A binder for the DapH/DapD/GlmU-related protein from Erysipelotrichales faced two kinds of chemistry at one site. Aromatic and aliphatic side chains offered a surface to bury, while the neighbouring C-terminal stretch mixed lysines with acids, all costly to take out of water without a partner. The structures and binding effects described here were all computed, not measured.

The target sequence was: MDFLKRAQGLEFAYPIVIEDDVWLGANVIVMPGITIGKGAVIGAGSIVTKNIPPYVVAYGNPCQVQKKLIEDKA

The starting antibody Fv was: VH: EVHLVESGGGLVQPGRSLRLSCAASGFTISGRDMHWVRQAPGKGLEWVSDIDGDNDDTGYADSVKGRFTVSRDNAKNSLYLQMNSLRGEDTAIYYCAKIVLSIYPELTDNEAVWGQGTTVTVSS VL: DIQMTQSPILLSASVGDRVTITCRASQSVFKFVNWYQQRTNGSPRLLIYAASNLYSGVPSRFSGSGSGTDFTLTINSLQPDDEADYYCQQLFYPSQYTFGAGTRLEIK

The two are predicted to dock like this:
């Protein structure tokens, strides 16, 4: 194989994982094999090409982390 | 018990520079996002600038980009705003603030702090 | 750039009234909205964060609601000390933490 399997990519279990409490804006596109971490907030129109850590604001094309939503409680 | 105290305001001519300071007590600014917000006489609140608590990335309102620089000194627990090329429209009370940003209150200290402000007047 | 359109600009009401102030974001800010009170000659005071969470020490007659683009601050049973300016602020788009233009609340 296996150019057909490579050309079809998605058939080889490149799952998308959206963890709990994720907010997705309108028209977000998530590439195969991406995990979006718990509690992340993804701005409208974003193209998610890399894993997104939990508890962040992220947006853009390509989608980039903009802000953390957690901090040390000293 | 937590406080922010601004200083360094005053009367200054257009085109000149002024440096504002904000001293924090009762909490440490290291690891905390800090903000400058201003209010022109008789007007509403205008966000001016912030500095990220972790990596010191800075942000600026379009009205001040290229003229203002925010910085901090964690050893002195202080925030600064360097204001260059001042204009009449920069006349305002300047507040430093710790602003609650997260929608997850259980994951942050969740404390809001505002200073009493320092007045900058830019006049010929 | 993100805009926060606040209304009304001026509101006049009596002690005991229920009033609402609205804020509309030019695009979704999810629940990233704070509401502030500013009395004459005072500093801003946080009332509501994350659209609907009452800040510690704020009277329960204040409440907030909304998500996405439309947000409301409600004050039940107005008290004389509620005479102030009120502002919303969006906190989703970094480096654009825009305030609404404000609402002046006058007590008759």
């Amino acid at each position: 194989m296996d150019f057909l399997k490579r050309a079809q990519g998605l058939e080889f279990a490149y799952p998308i994982v959206i963890e709990d409490d994720v907010w997705l804006g309108a028209n977000v596109i998530v590439m195969p094999g991406i995990t979006i971490g718990k509690g992340a907030v993804i701005g409208a129109g974003s193209i998610v090409t890399k894993n997104i850590p939990p508890y962040v604001v992220a947006y853009g094309n390509p989608c980039q982390v903009q802000k953390k939503l957690i901090e040390d409680k000293a | 018990e937590v406080h922010l105290v601004e200083s360094g305001g005053g009367l200054v001519q257009p085109g000149r520079s002024l440096r504002l300071s904000c001293a924090a007590s009762g909490f440490t600014i290291s690891g905390r996002d800090m903000h400058w917000v201003r209010q022109a006489p008789g007007k509403g609140l205008e966000w001016v600038s912030d500095i990220d608590g972790d990596n010191d990335d800075t942000g600026y309102a379009d009205s001040v980009k290229g003229r203002f620089t925010v910085s901090r000194d964690n050893a002195k627990n202080s925030l600064y705003l360097q204001m260059n090329s001042l204009r009449g429209e920069d006349t305002a009370i300047y507040y430093c603030a710790k602003i609650v940003l997260s929608i997850y209150p259980e994951l942050t200290d969740n404390e809001a702090v505002w200073g009493q402000g320092t007045t900058v007047t830019v006049s010929s | 750039d993100i805009q926060m359109t606040q209304s009304p600009i001026l509101l006049s009401a009596s002690v005991g009234d229920r009033v609402t102030i609205t804020c509309r974001a030019s695009q979704s800010v999810f629940k990233f909205v704070n509401w502030y009170q500013q009395r004459t000659n005072g500093s801003p005071r946080l009332l509501i964060y994350a659209a609907s969470n009452l800040y510690s020490g704020v009277p329960s007659r204040f409440s907030g609601s909304g998500s996405g683009t439309d947000f409301t601050l409600t004050i039940n049973s107005l008290q004389p000390d509620d005479e102030a300016d009120y502002y919303c602020q969006q906190l989703f788009y970094p480096s654009q933490y825009t305030f609404g233009a404000g609402t002046r609340l006058e007590i008759k």

Numbering ran sequentially along each chain. Antibody positions are marked HC (heavy chain) or LC (light chain), and unmarked residues belong to the target. Each mutant was built on and compared with the baseline, the best design up to that point.

The first mutant combined HC Leu107 to Ser with LC Phe32 to Val, and in the model it appeared to impair binding severely. The leucine had rested on Tyr55 and Ile70, and the phenylalanine on Val41, Val57 and Leu69. No reliable pose emerged, but both swaps shortened side chains that covered nonpolar surface, a plausible cause.

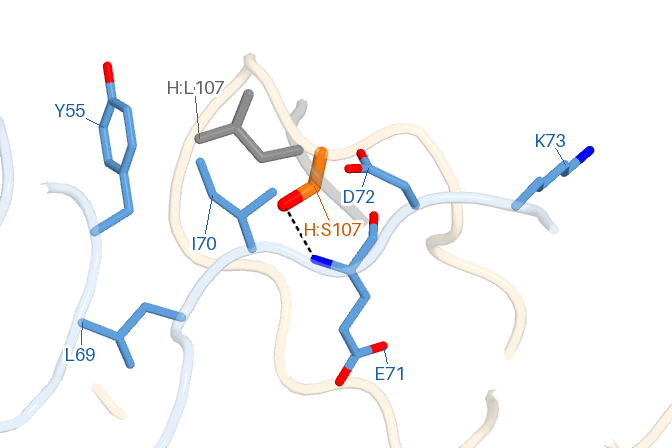
HC Leu107 to Ser near target Tyr55 and Ile70, with the old side chain gray, the new one orange and target residues blue. Throughout, dashed lines are the polar contacts of just the one model drawn; the text follows the consensus of the predictions, so the two can differ.

Taken together, HC Asp54 to Thr, HC Pro105 to Ile, LC Phe30 to Tyr and LC Phe92 to Tyr gave far weaker predicted binding. The aspartate had formed a salt bridge with Lys68, whereas the proline only grazed Lys73. LC Phe30 had covered Trp23, Leu24, Gly25, Val41 and Gly43, and LC Phe92 had covered Val41, Gly43, Val57 and Tyr59. The lost charge or poorly accommodated hydroxyls could have been responsible, although the mutant could not be placed with confidence.

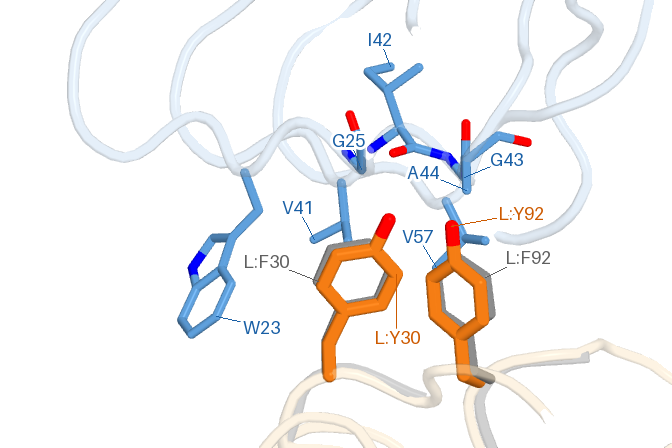
LC Phe92 to Tyr and LC Phe30 to Tyr, overlaid on the earlier pose near target Trp23, Val41 and Val57.

Once HC Tyr104 to Asn, HC Thr108 to Met and LC Phe30 to Leu were in the sequence, computed affinity was much lower. The tyrosine had hydrogen-bonded to the Gly39 backbone while lying against Tyr55 and Leu69, and the threonine had touched Ile70 and Glu71. The new pose was uncertain, but giving up two rings probably sacrificed considerable packing.

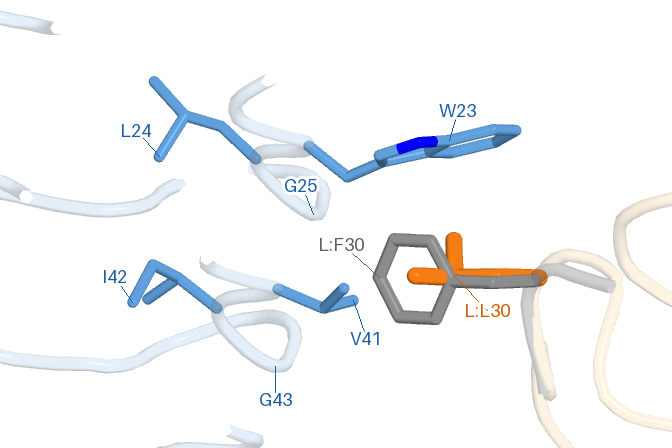
LC Phe30 to Leu, overlaid on the earlier pose near target Trp23, Leu24 and Val41.

The mutant with HC Leu107 to Tyr, HC Thr108 to Pro and LC Phe30 to Leu was expected to bind far more weakly than the baseline, and it yielded no dependable pose. HC Leu107 had made a backbone hydrogen bond with Glu71. A bulkier side chain there, followed by a rigid proline, may have distorted CDR-H3, though the missing LC ring was also a suspect.

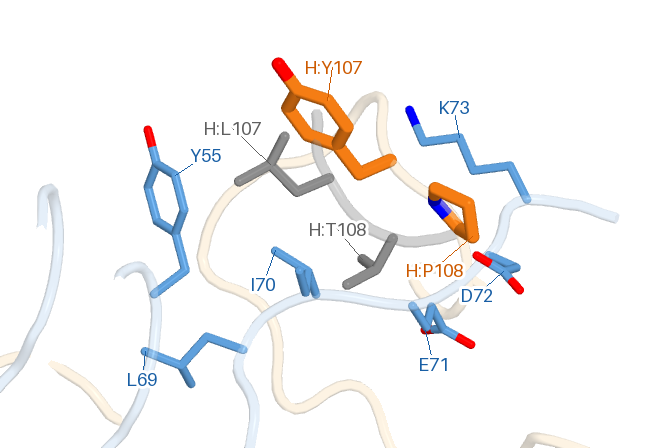
HC Leu107 to Tyr and HC Thr108 to Pro, overlaid on the earlier pose near target Tyr55, Ile70 and Glu71.

With HC Asp33 to Pro, LC Phe30 to Trp and LC Phe92 to Lys in place, predicted binding fell steeply. The aspartate had no lasting contact to lose. Tryptophan may have crowded the surface around Trp23, and lysine brought a charge toward Val41 and Val57, but no trustworthy pose was available to check either idea.

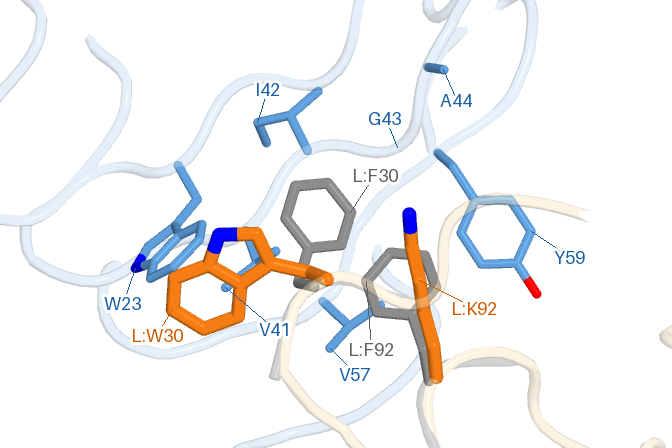
LC Phe30 to Trp and LC Phe92 to Lys, overlaid on the earlier pose near target Trp23, Val41 and Tyr59.

Modelled next were HC Asp33 to Glu, HC Ser102 to Asn and LC Phe32 to Val, which appeared to impair binding greatly and left the pose unresolved. The small serine had fitted against Leu69 and hydrogen-bonded to its backbone, a geometry asparagine might not reproduce. Valine again offered less reach than the LC ring.

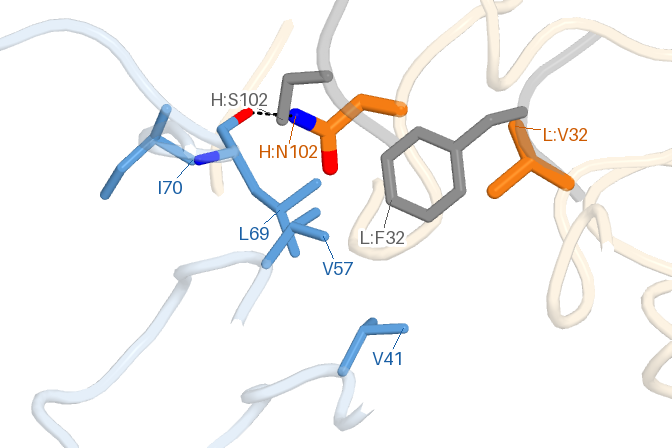
LC Phe32 to Val and HC Ser102 to Asn near target Val41, Val57 and Leu69.

As a pair, HC Ala112 to Gly and LC Phe92 to Leu were predicted to bind less tightly than the baseline. HC position 112 made no consistent contact either way. The leucine retained Val57 but lost Val41, Gly43 and Tyr59, suggesting that hydrophobicity could not replace the breadth of a ring.

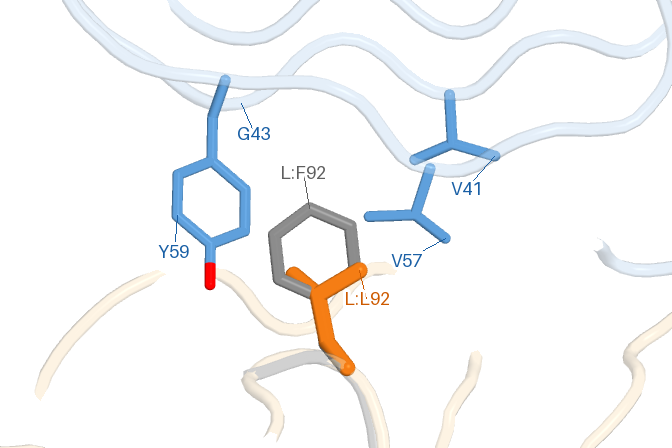
LC Phe92 to Leu near target Val41, Gly43, Val57 and Tyr59.

Once HC Asp109 to Arg and LC Tyr93 to Phe were introduced, computed affinity was higher, and this mutant became the baseline. The aspartate had sat close to Glu71, acid against acid, whereas the arginine lay against Lys73. LC position 93 touched Tyr59 with or without its hydroxyl. Relief of charge repulsion was the likelier explanation, though neither swap was tested alone.

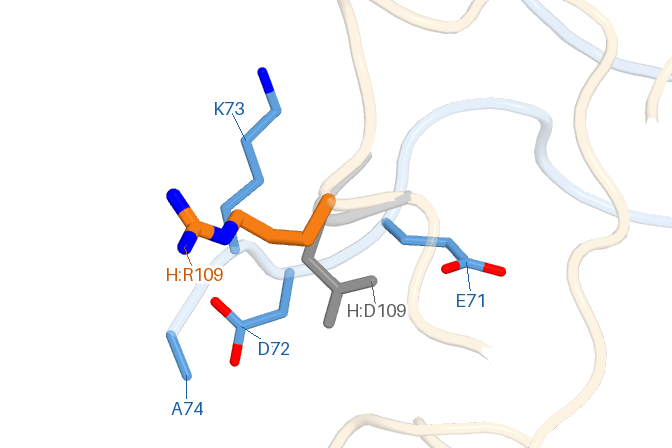
HC Asp109 to Arg near target Glu71, Asp72 and Lys73.

The mutant carrying LC Phe30 to Leu, LC Phe32 to Ile, LC Leu91 to Glu and LC Phe92 to Trp was expected to show far weaker binding. These swaps reshaped all three rings around Val41 and put a charge on a residue whose backbone had bonded to Lys67. With no credible pose, their effects could not be separated.

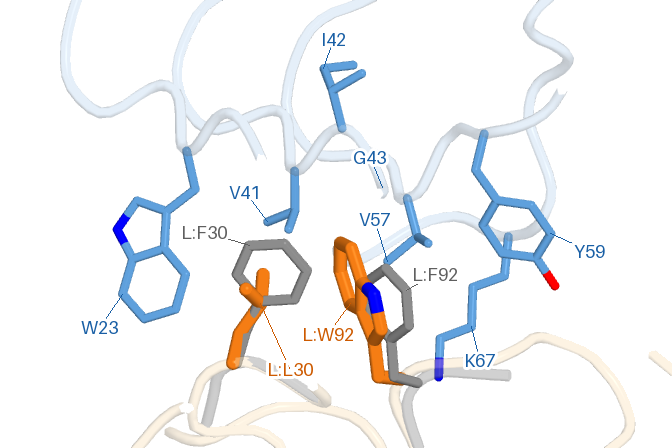
LC Phe92 to Trp and LC Phe30 to Leu, overlaid on the earlier pose near target Trp23, Val41 and Val57.

With HC Arg32 to His, HC Asp33 to Tyr and HC Leu101 to Phe in place, predicted binding rose, and all three were carried forward. The original residues had made glancing contact at most. Now the histidine hydrogen-bonded to Glu71, the tyrosine bonded to the Lys68 backbone, and the phenylalanine lay against Leu69 and Glu71. HC Asp52 also gained a salt bridge with Lys68. Together the swaps seemed to engage an underused part of the target.

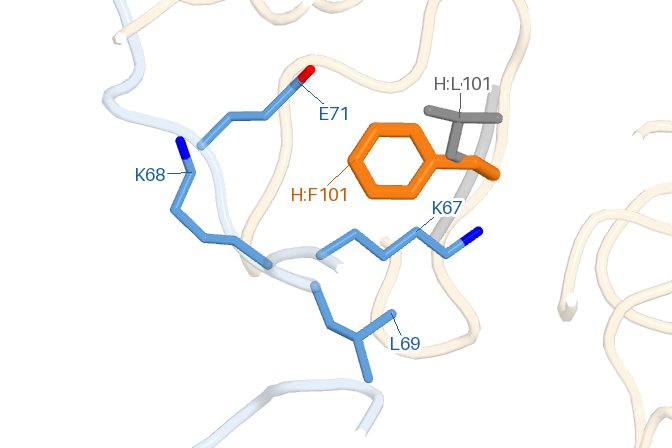
HC Leu101 to Phe near target Lys67, Leu69 and Glu71.

The next model held HC Gly31 to Lys, HC His32 to Arg, HC Asn110 to Ile and LC Pro94 to Thr, and it appeared to enhance binding, making it the new baseline. The restored arginine traded a hydrogen bond with Glu71 for packing there and a salt bridge with Asp72. The proline had simply rested on Tyr59 and Gln66, whereas threonine, with a backbone NH and a hydroxyl, hydrogen-bonded to Tyr59 through both backbone and side chain and touched Lys67. HC positions 31 and 110 made little or no contact. The new polar pairings presumably outweighed several contacts that CDR-H3 lost with Glu71.

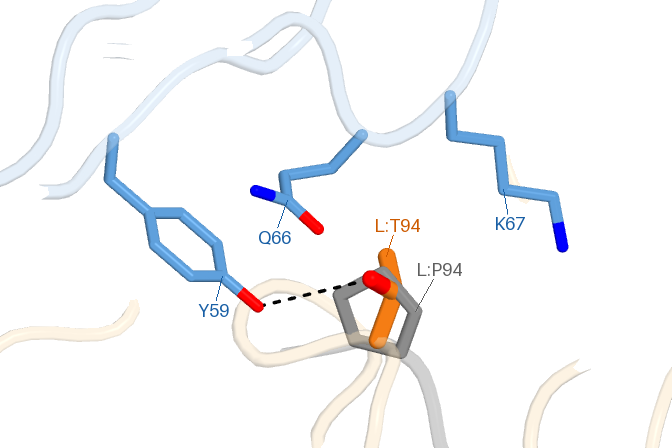
LC Pro94 to Thr near target Tyr59, Gln66 and Lys67.

Taken together, LC Phe92 to Leu and LC Thr94 to Gly were predicted to bind less tightly than the baseline. Leucine again reached only Val57. Glycine kept the backbone bond to Tyr59 but lost the side-chain bond and the Lys67 contact, so both swaps probably contributed.

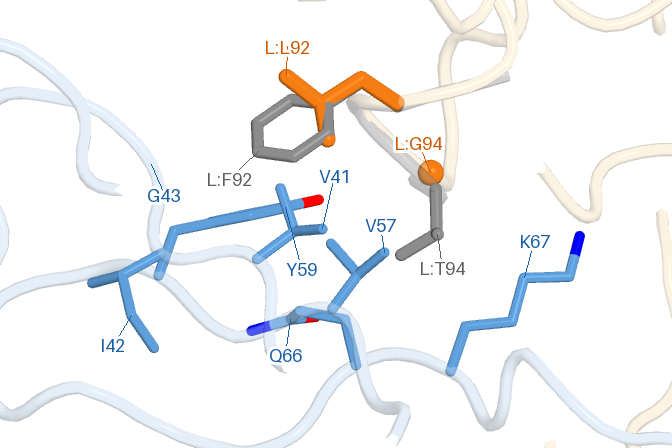
LC Phe92 to Leu and LC Thr94 to Gly near target Val57, Tyr59 and Lys67.

Once HC Arg32 to Thr and HC Tyr33 to Phe were present, computed affinity was lower. Neither new residue held onto the target, so the Asp72 salt bridge and the Lys68 backbone bond disappeared. Salt bridges from HC Asp54 to Lys68 and from HC Lys98 to Glu71 went too, suggesting that the original pair supported a wider polar network.

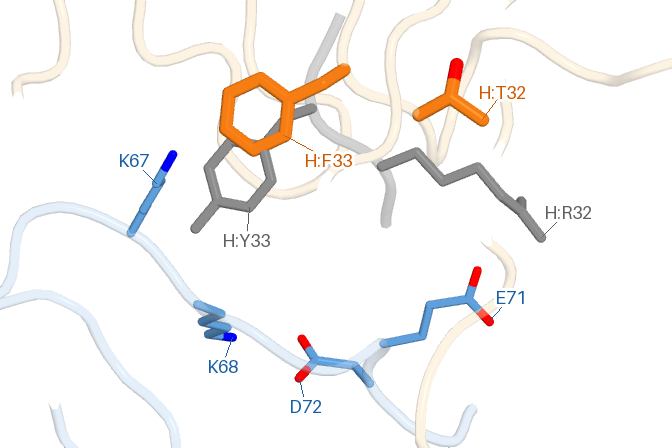
HC Tyr33 to Phe and HC Arg32 to Thr near target Lys68, Glu71 and Asp72.

The mutant with HC Tyr33 to Phe, HC Phe101 to Leu, HC Arg109 to Asn and LC Phe92 to Leu was expected to bind much more weakly. HC Phe33 touched Lys67 but made no hydrogen bonds. HC Phe101 had spanned Val57, Lys67 and Leu69, whereas leucine only brushed Leu69. The asparagine lost the arginine's hold on Asp72, and LC Leu92 again kept just Val57. These losses probably accumulated.

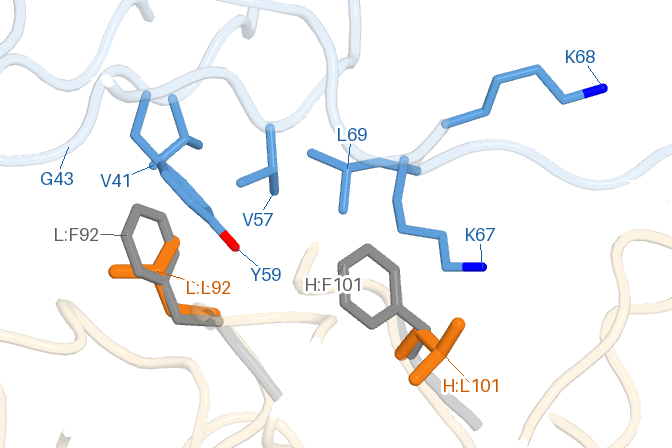
LC Phe92 to Leu and HC Phe101 to Leu near target Val41, Val57 and Leu69.

With HC Tyr33 to Asp, HC Tyr104 to Glu and LC Val33 to Leu in place, predicted binding fell sharply. The aspartate gained a salt bridge with Lys67 but gave up the tyrosine's hydrogen bonds. The glutamate abandoned Gly39, Tyr55 and Leu69, while LC position 33 stayed clear of the target. New ion pairing evidently did not repay the loss of two rings.

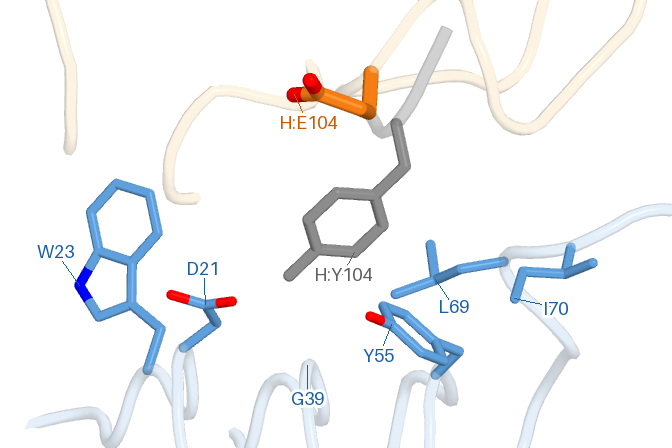
HC Tyr104 to Glu near target Gly39, Tyr55 and Leu69.

The best design was therefore the mutant that introduced LC Thr94, with a confidently modelled interface and far better predicted binding than the starting antibody. It also carried HC Lys31, HC Tyr33, HC Phe101, HC Arg109, HC Ile110 and LC Phe93, with HC position 32 back at arginine.

Its sequence was: VH: EVHLVESGGGLVQPGRSLRLSCAASGFTISKRYMHWVRQAPGKGLEWVSDIDGDNDDTGYADSVKGRFTVSRDNAKNSLYLQMNSLRGEDTAIYYCAKIVFSIYPELTRIEAVWGQGTTVTVSS VL: DIQMTQSPILLSASVGDRVTITCRASQSVFKFVNWYQQRTNGSPRLLIYAASNLYSGVPSRFSGSGSGTDFTLTINSLQPDDEADYYCQQLFFTSQYTFGAGTRLEIK

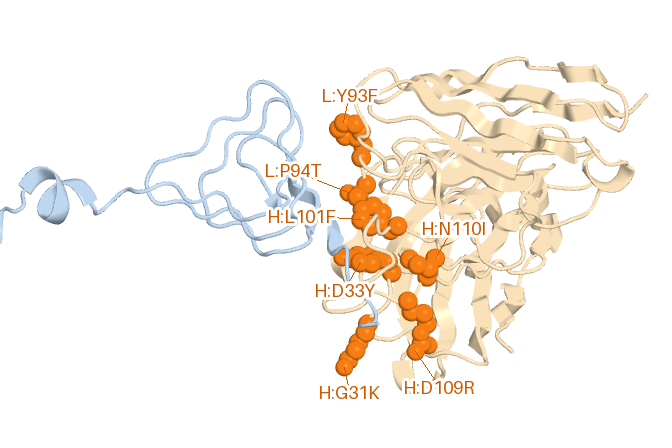
The final complex, with the target pale blue, the antibody pale orange and side chains that differ from the start as orange spheres.

For the nonpolar surface, the predictions favored phenylalanines at LC 30, 32 and 92 around Trp23, Val41 and Val57, with HC Phe101, HC Tyr104 and HC Leu107 covering Leu69, Tyr55 and Ile70. For the charged stretch, they favored arginines at HC 32 and 109 and lysine at HC 98 facing Glu71 and Asp72, and HC Asp54 facing Lys68. Hydroxyl-bearing HC Tyr33, HC Ser102 and LC Thr94 supplied hydrogen bonds to Lys68, Leu69 and Tyr59, respectively. Because swaps always came in groups, these preferences remained inferences, but the models argued against resizing the LC rings, putting charges on the nonpolar surface, removing those hydroxyls, or leaving an acid beside Glu71.